The target is a putative endonuclease from Flavobacteriales, possibly only one domain of the full protein. The binder is a 120-residue nanobody, and residues in both chains are numbered sequentially.

Target sequence: MKNYYVYIIKCSDKSYYVGITNNIERRIFEHQEGIDPYSYTFKRRPIELMFKKEFINVDQAIQFEKQLKGWSRKKKEAIINNQWDKLSELSKNNQDSSTGSE

Starting nanobody sequence: QVQLQESGGGLVQPGGSLRLSCTASESVFKNYDMGWYRQISGKERELVARIYLGFDVADYSDSVKGRFTITRDNTKNTVYLQMNSLKRGDTAVYYCNAENSNVYTTTNIWGQGTQVTVSS

Backbone model:
């Protein structure tokens, strides 16, 4: 039975990277060791796992990753700090002002 | 004590409908992903549907997709499972579940279960 993870890592430059994997331990190890010199994280090590969420269906994991990549830094930090109710406040207004920051 | 309260189970004919309800405490509802699992007699407990905090994404098992719908009512701290086009194979004990995960731990809260029986 395959499980899928959507995750956030914090890079050395304080940026966040959102990824998806079916093996979270291996993927984090790969980021830390820098096995892909062309990856976003290669020059931004060390990295730290800040968030993970498990899915059974890959389609839902992909949808979650896509939405999470589009979130503002503030929204990502809210779920990293387990402050889901801050997200609920924004969802109650049925507006996504974070996408119109320009 | 009781952190999840389920209701709505019962006996229904094939092709019929039922709506299950699960009410959580405010703290659980605001901080946990809510869902439904079921246990068919002689089988392991399986995911039926889950709705995730902060997203308009619901996850369904293939066996119920298109027939069941999970929804949430934030004013009542309640999730619902609308079960349409019920089949004899849907007969099971249905459990409400609340799950919270961080990078190191996963916490699950389970309801007591409610019996759904699909029989003529």
């Amino acid at each position: 039975m395959k499980n899928y993870y959507v995750y956030i890592i914090k890079c050395s430059d304080k940026s966040y990277y959102v990824g998806i994997t079916n093996n979270i331990e291996r993927r984090i190890f790969e980021h830390q060791e820098g096995i892909d010199p062309y990856s976003y994280t290669f020059k931004r090590r060390p990295i730290e796992l800040m968030f993970k969420k498990e899915f059974i269906n890959v389609d839902q994991a992909i949808q979650f990753e896509k939405q999470l990549k589009g979130w503002s830094r503030k929204k990502k930090e809210a779920i990293i700090n387990n402050q889901w109710d801050k997200l609920s406040e924004l969802s109650k207004n049925n507006q996504d002002s974070s996408t119109g920051s320009e | 004590q009781v952190q999840l309260q389920e209701s709505g189970g019962g006996l229904v004919q094939p092709g019929g409908s039922l709506r299950l309800s699960c009410t959580a405490s405010e703290s659980v509802f605001k901080n946990y992903d809510m869902g439904w699992y079921r246990q068919i007699s002689g089988k392991e407990r399986e995911l039926v549907a889950r709705i995730y905090l902060g997203f308009d994404v619901a996850d369904y098992s293939d066996s119920v997709k298109g027939r069941f719908t999970i929804t949430r009512d934030n004013t009542k701290n309640t999730v619902y499972l609308q079960m349409n086009s019920l089949k004899r194979g849907d007969t099971a004990v249905y459990y409400c579940n609340a799950e919270n995960s961080n990078v190191y731990t996963t916490t699950n809260i389970w309801g007591q279960g409610t019996q759904v029986t699909v029989s003529s």

The site combines a strand (Leu49 to Phe55), the loop residues Ile56 and Asn57, a helix carrying Gln60, Gln63, Phe64, Gln67 and Leu68, and a second helical region around Trp84 and Asp85. Trp71 and Asn82 lie in nearby loops. It is a mixed surface: aromatic and greasy patches, exposed backbone, and charges of both signs.

In the starting complex, the nanobody's Asp33 (CDR1) formed a salt bridge with target Lys53, while framework Leu47 lay against Ile56 and the backbone of framework Tyr60 hydrogen-bonded to Asn57. CDR2 covered the Phe55, Phe64 and Trp84 region, and CDR3 reached Asn82 and the strand. The structures and the effects on binding are all computed estimates, plausible perhaps, but not laboratory measurements.

## Variant 1: L53R and D59Y

Both substitutions were in CDR2. Leu53 lay against target Trp84, and Asp59 contacted and hydrogen-bonded to Asn57. Together they were predicted to leave stability about unchanged, so the starting design remained the running best. Arg53 kept the Trp84 contact, while Tyr59 moved onto Ile56 and lost the hydrogen bond. New contacts from the binder's Asn31 to Asp85 may have offset that loss.

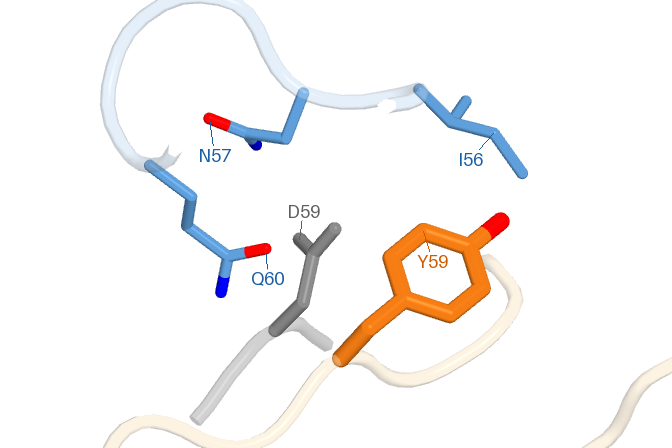
Close-up of D59Y, with the old side chain gray, the new one orange, and target residues Ile56, Asn57 and Gln60 blue. Only one of the repeated predictions is pictured each time, with dashes for its possible hydrogen bonds; the text follows the consensus of the predictions, so the two can differ.

## Variant 2: V103L

Val103, in CDR3, rested on Leu49, Met50 and Phe51 of the target strand. Its substitution by leucine was predicted to be neutral, and the running best stood. Leu103 held all three contacts and added Lys52. One greasy side chain had replaced another, which probably explains the small effect.

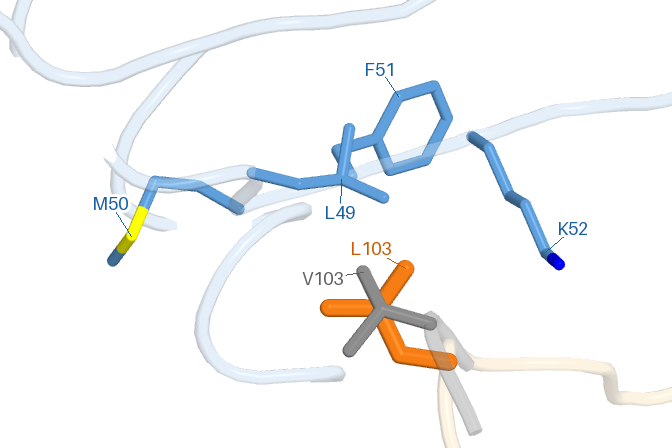
Close-up of V103L beside target residues Leu49, Met50, Phe51 and Lys52.

## Variant 3: Y52F and L53M

These neighbors in CDR2 faced different target residues: Tyr52 touched Phe55, and Leu53 touched Trp84. The pair was predicted neither to stabilize nor to destabilize the complex appreciably, and the running best was kept. Phe52 contacted Lys53, Phe55 and Phe64, and Met53 stayed on Trp84. Both positions kept a largely apolar character, which may be why little changed.

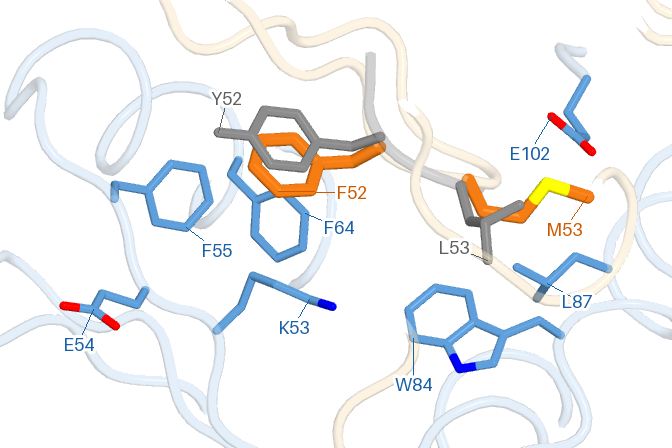
Close-up of Y52F and L53M, with target residues including Lys53, Phe55, Phe64 and Trp84.

## Variant 4: R50N

Arg50, at the start of CDR2, came only slightly into contact with target Glu54. Replacing it with asparagine was predicted to have no clear effect on stability, and the running best did not change. Asn50 made an equally slight contact, now with Lys2. Opposite charges had been near each other, but the contact was probably too weak for its loss to matter much.

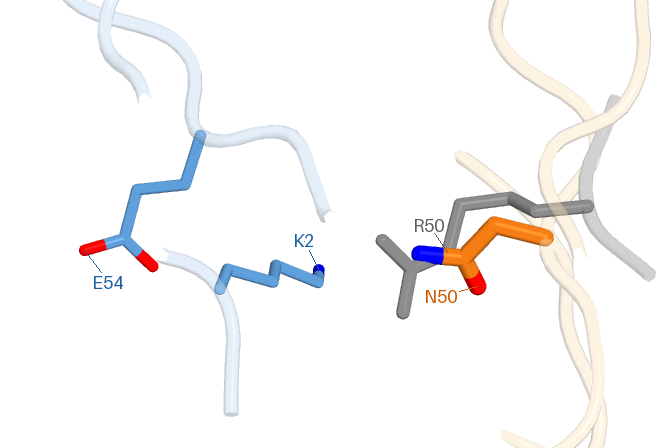
Close-up of R50N near target residues Lys2 and Glu54.

## Variant 5: Y52W and V103T

This variant changed CDR2 and CDR3 at once. Tyr52 lay against Phe55, and Val103 covered Leu49, Met50 and Phe51. The combination was predicted to destabilize the complex, and the running best was retained. Neither Trp52 nor Thr103 could be placed reliably, so the contacts do not explain the loss, nor can it be assigned to one substitution.

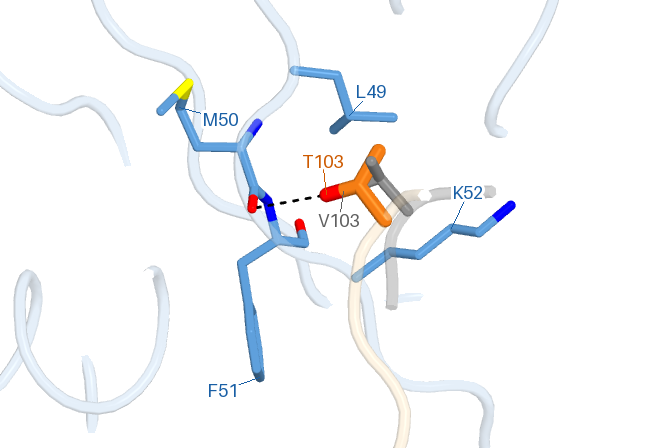
Close-up of V103T at the target strand, showing Leu49, Met50, Phe51 and Lys52.

## Variant 6: L53T and V103I

The same two loops were altered again, at Leu53 on Trp84 and at Val103 on the Leu49 to Phe51 strand. This pair was predicted to stabilize the complex and became the running best. Thr53 and Ile103 preserved the contacts of their predecessors, while Asn31 gained contact with Asp85 and a hydrogen bond to its backbone. That added contact may have helped, but the two substitutions were not separated.

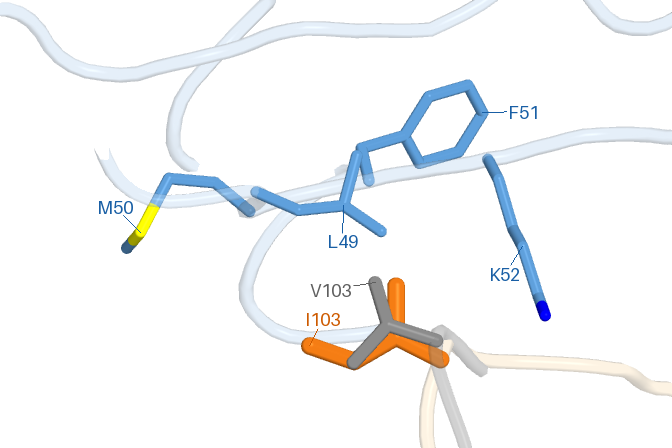
Close-up of V103I against target residues Leu49, Met50, Phe51 and Lys52.

## Variant 7: V57T and D59T

Two CDR2 residues became threonine. Val57 sat on Gln60 and Gln63; Asp59 contacted Ile56, Asn57 and Gln60 and hydrogen-bonded to Asn57. The double substitution was predicted to destabilize the complex strongly, leaving the running best in place. Both threonines made only marginal contact, and the hydrogen bond was gone. Losing the acidic group at 59 is a likely contributor, though the pair cannot be untangled.

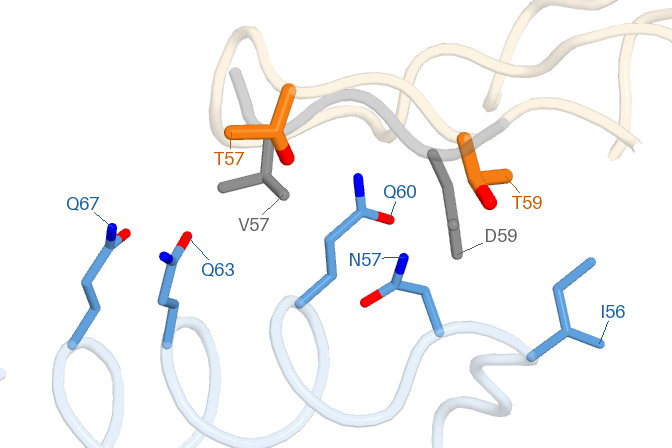
Close-up of V57T and D59T, with target residues Ile56, Asn57, Gln60, Gln63 and Gln67.

## Variant 8: N31R and N100R

Asn31, in CDR1, hydrogen-bonded to the backbone of Trp84 and Asp85, and Asn100, in CDR3, hydrogen-bonded to Asn82. Changing both to arginine was predicted to be strongly destabilizing, and the running best was unchanged. Each arginine hovered near the same region with little real contact. The lost hydrogen bonds probably mattered more than any attraction between Arg31 and Asp85.

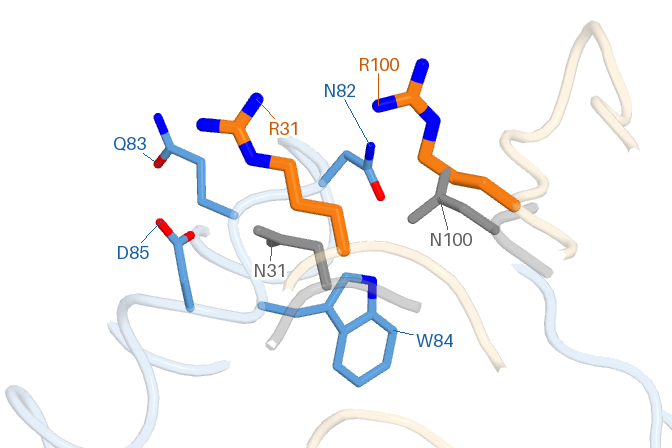
Close-up of N31R and N100R near target residues Asn82, Gln83, Trp84 and Asp85.

## Variant 9: K30I

Lys30, in CDR1, lay against the oppositely charged Asp85. Its substitution by isoleucine was predicted to stabilize the complex and was carried forward as the running best. Ile30 still touched Asp85, although Asn31 lost its hydrogen bonds to Trp84 and Asp85. Meanwhile Tyr52 gained a hydrogen bond to the backbone of Glu54 and contact with Phe64, which may have compensated.

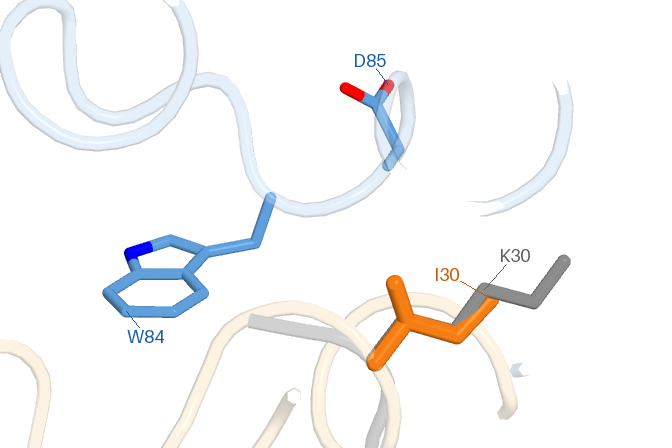
Close-up of K30I with target residues Trp84 and Asp85.

## Variant 10: N102T

Asn102, in CDR3, was only at the edge of contact with target Asn82. With threonine there, the complex was predicted to be more stable, and this variant became the running best. Thr102 settled more fully against Asn82. That closer contact is a plausible, if modest, reason for the gain.

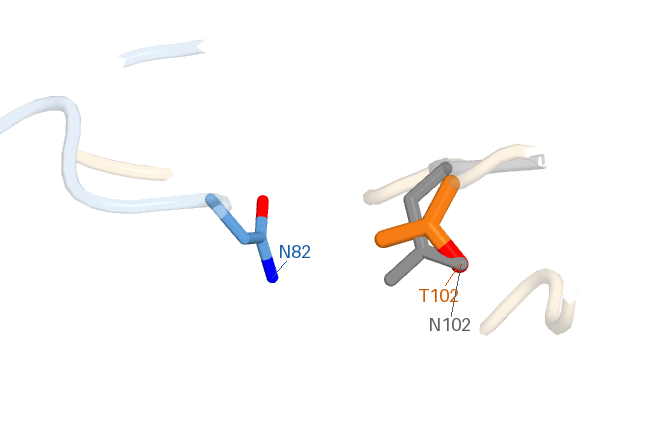
Close-up of N102T beside target residue Asn82.

## Variant 11: D56K

Asp56, in CDR2, passed close to Gln67 with little contact. Reversing its charge with lysine was predicted to make no clear difference, so the running best stayed. The backbone of residue 56 now hydrogen-bonded to Gln67. Since a backbone bond does not directly use the new side chain, the small effect of the charge reversal is understandable.

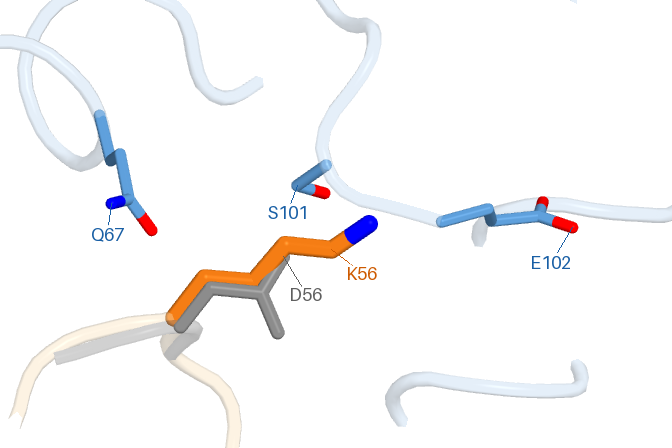
Close-up of D56K with target residues Gln67, Ser101 and Glu102.

## Variant 12: N100F

Asn100, in CDR3, held its hydrogen bond to target Asn82. Substitution by phenylalanine was predicted to destabilize the complex, and the running best was not replaced. Phe100 lay against Asn82 but formed no hydrogen bond, and neighboring Thr102 lost its own contact there. An aromatic ring was probably a poor exchange for a polar partner at this polar residue.

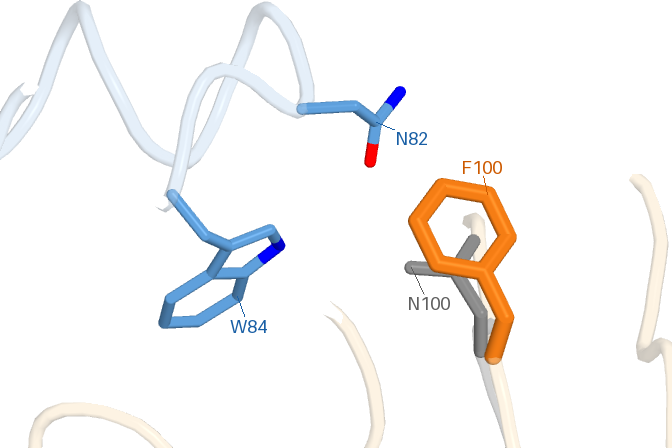
Close-up of N100F with target residues Asn82 and Trp84.

## Variant 13: N31Q and A58S

Asn31, in CDR1, now only grazed Asn82, Trp84 and Asp85; Ala58, in CDR2, had a similarly slight contact with Gln60. Together the substitutions were predicted to stabilize the complex, giving a new running best. Gln31 contacted Trp84 and hydrogen-bonded to both the side chain and backbone of Asn82, while Ser58 changed little. The longer amide probably helped, but A58S was never tested alone.

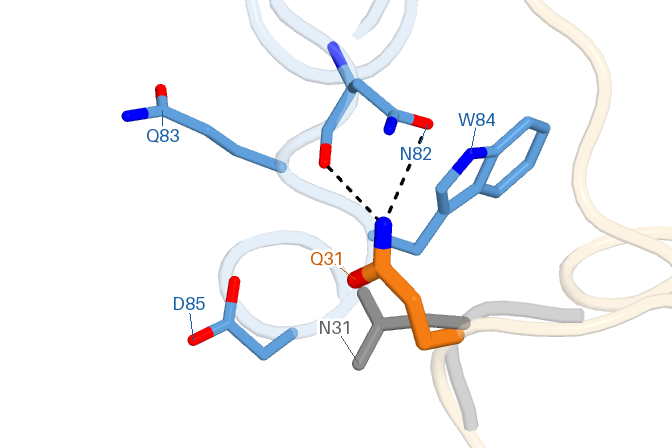
Close-up of N31Q with target residues Asn82, Gln83, Trp84 and Asp85.

## Variant 14: D59E

Asp59, in CDR2, hydrogen-bonded to Asn57 and to the backbone of Ile56 and Asn57, and also touched Gln60. Extending it to glutamate was predicted to be close to neutral, and the running best was kept. Glu59 retained the hydrogen bonds to target backbone and added contact with Phe55, but the Tyr60 backbone bond to Asn57 disappeared. The conserved negative charge may account for the tolerance.

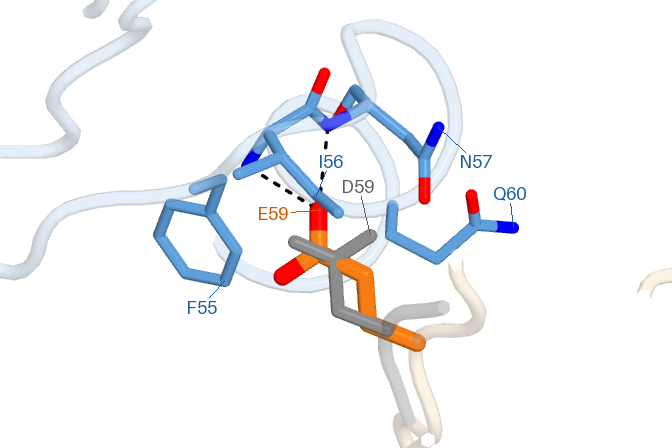
Close-up of D59E among target residues Phe55, Ile56, Asn57 and Gln60.

## Variant 15: R50Y and F55I

Both substitutions fell in CDR2. Arg50 was barely in reach of Glu54, whereas Phe55 touched Phe64, Gln67, Leu68, Trp71 and Trp84. The pair was predicted to destabilize the complex strongly, so the running best held. The binder shifted on the target; Tyr50 made little contact, and Ile55 kept only Phe64 and Gln67. Loss of the aromatic ring at 55 is a likely factor, though not an isolated one.

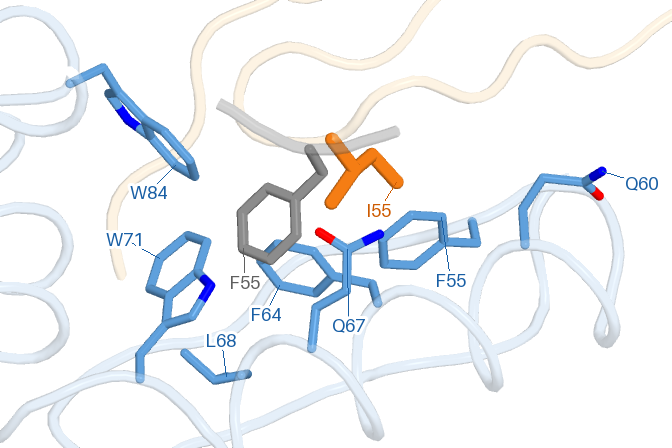
Close-up of F55I, with target residues including Phe64, Gln67, Leu68, Trp71 and Trp84.

## Variant 16: R50Y and D59S

Here the change at Arg50, still only near Glu54, accompanied one at Asp59, which held its hydrogen bonds to Ile56 and Asn57. A strongly destabilized complex was predicted, and the running best remained. Tyr50 found no steady partner, and Ser59 kept only Gln60. The missing acidic group probably contributed, but contacts from Gln31 and Tyr52 were lost as well.

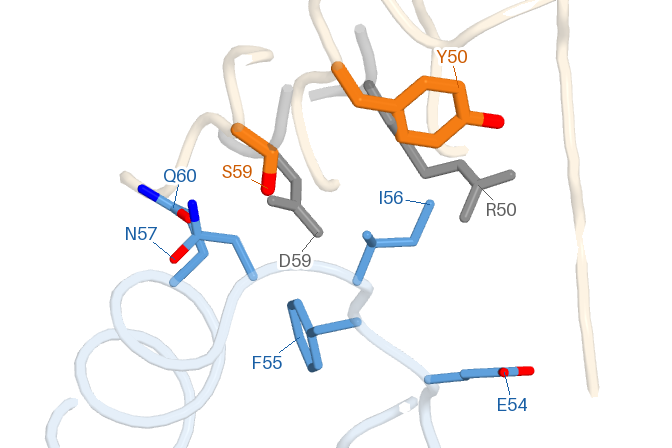
Close-up of R50Y and D59S with target residues Glu54, Phe55, Ile56, Asn57 and Gln60.

## Variant 17: Y52I

Tyr52, in CDR2, touched Lys53, Phe55 and Phe64 and hydrogen-bonded to the backbone of Glu54. On its own, substitution by isoleucine was predicted to destabilize the complex strongly; the running best was unaffected. Ile52 retained Phe55 and Phe64 but not Lys53 or the hydrogen bond, and contacts to Asn57 were lost nearby. Isoleucine has neither a ring nor a hydroxyl, which probably explains part of the loss.

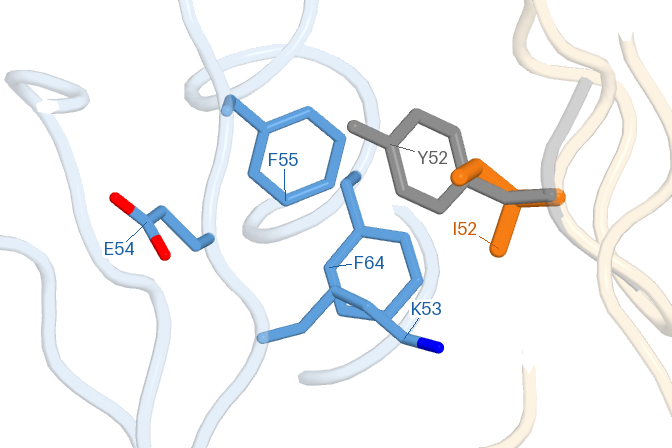
Close-up of Y52I with target residues Lys53, Glu54, Phe55 and Phe64.

## Variant 18: Y52K and F55Y

Two aromatic CDR2 positions changed: Tyr52, over Lys53, Phe55 and Phe64, and Phe55, amid Phe64, Gln67, Leu68, Trp71 and Trp84. The pair was predicted to be strongly destabilizing, and the running best carried on. Lys52 sat close to the like-charged Lys53, a probable source of repulsion. Tyr55 kept only Phe64 and Gln67, so the separate costs remain unknown.

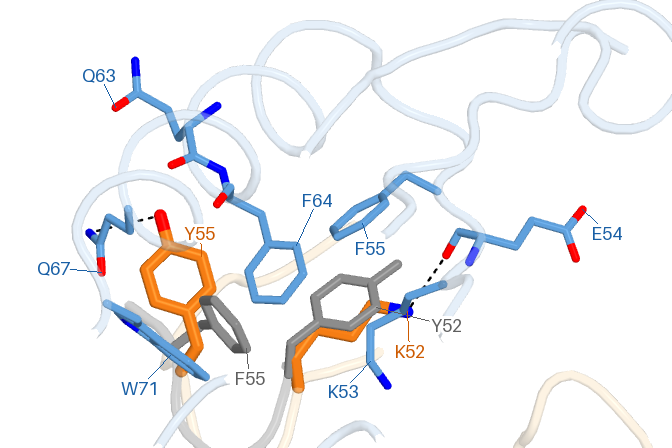
Close-up of Y52K and F55Y, with target residues including Lys53, Phe55, Phe64, Gln67 and Trp71.

## Variant 19: V57W

Val57, in CDR2, lay against Gln60, Gln63 and Phe64. Substitution by tryptophan was predicted to destabilize the complex strongly, and the running best stayed as it was. Trp57 actually gained contact with Gln67 and a hydrogen bond to Gln60. However, Tyr52 lost its contacts with Glu54 and Phe64, and Phe55 lost Leu68; the larger side chain may have disturbed these neighbors.

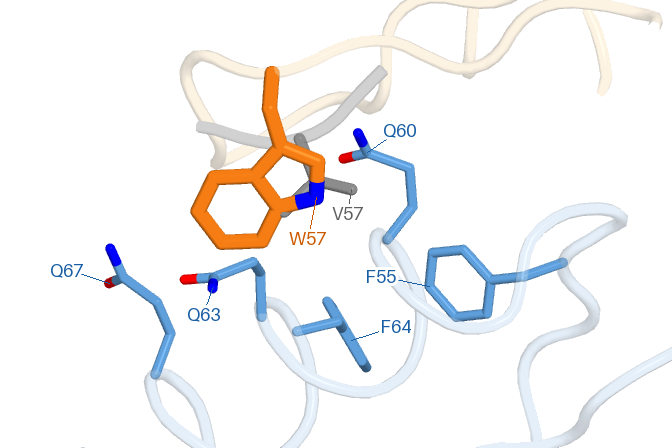
Close-up of V57W with target residues Phe55, Gln60, Gln63, Phe64 and Gln67.

## The best design

The overall best was the variant that introduced N31Q and A58S, which also carried K30I, L53T, N102T and V103I. It was predicted to bind far more strongly than the starting design.

Final nanobody sequence: QVQLQESGGGLVQPGGSLRLSCTASESVFIQYDMGWYRQISGKERELVARIYTGFDVSDYSDSVKGRFTITRDNTKNTVYLQMNSLKRGDTAVYYCNAENSTIYTTTNIWGQGTQVTVSS

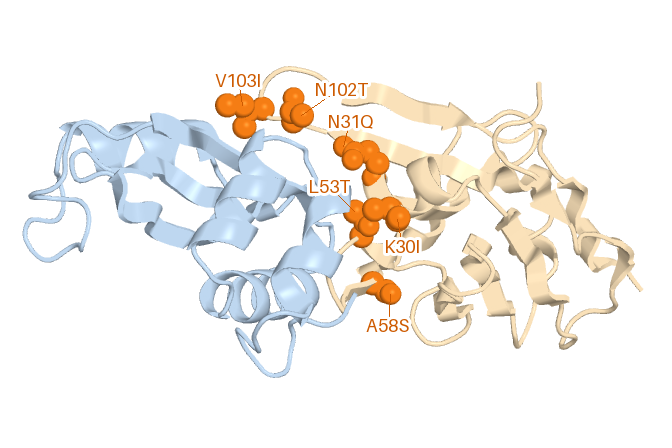
The whole final complex, with the target pale blue, the binder pale orange, and the side chains that differ from the start as orange spheres.

## What this target wants from a binder

The predictions favor a CDR2 that is aromatic at its center and acidic at its edge. Tyrosine at 52 suits the Lys53 to Phe64 region: isoleucine alone was costly, and variants containing tryptophan or lysine also fared badly. Phenylalanine was tolerated there alongside L53M, but before Tyr52 had gained its hydrogen bond to Glu54. Phenylalanine at 55 appears valuable among the target's aromatic residues, although both of its replacements were tested in pairs.

At 59, an acidic side chain is the safest choice beside Ile56 and Asn57. Glutamate was tolerated, while threonine and serine appeared only in poor pairs; tyrosine was neutral in an earlier pair. Valine at 57 is favored over bulky tryptophan. Position 53 is more permissive.

Near Asn82, the predictions favor asparagine at 100, threonine at 102 and, with less certainty, glutamine at 31. Arginine at both 31 and 100 should be avoided, as should phenylalanine at 100. Isoleucine at 30 is favored over lysine, despite nearby Asp85. Against the Leu49 to Phe51 strand, position 103 suits a branched or otherwise greasy side chain; isoleucine belonged to a favorable pair, and threonine to an unfavorable one.

Asp33, Leu47 and Tyr60 also contribute contacts, but they were never varied, so their importance remains untested.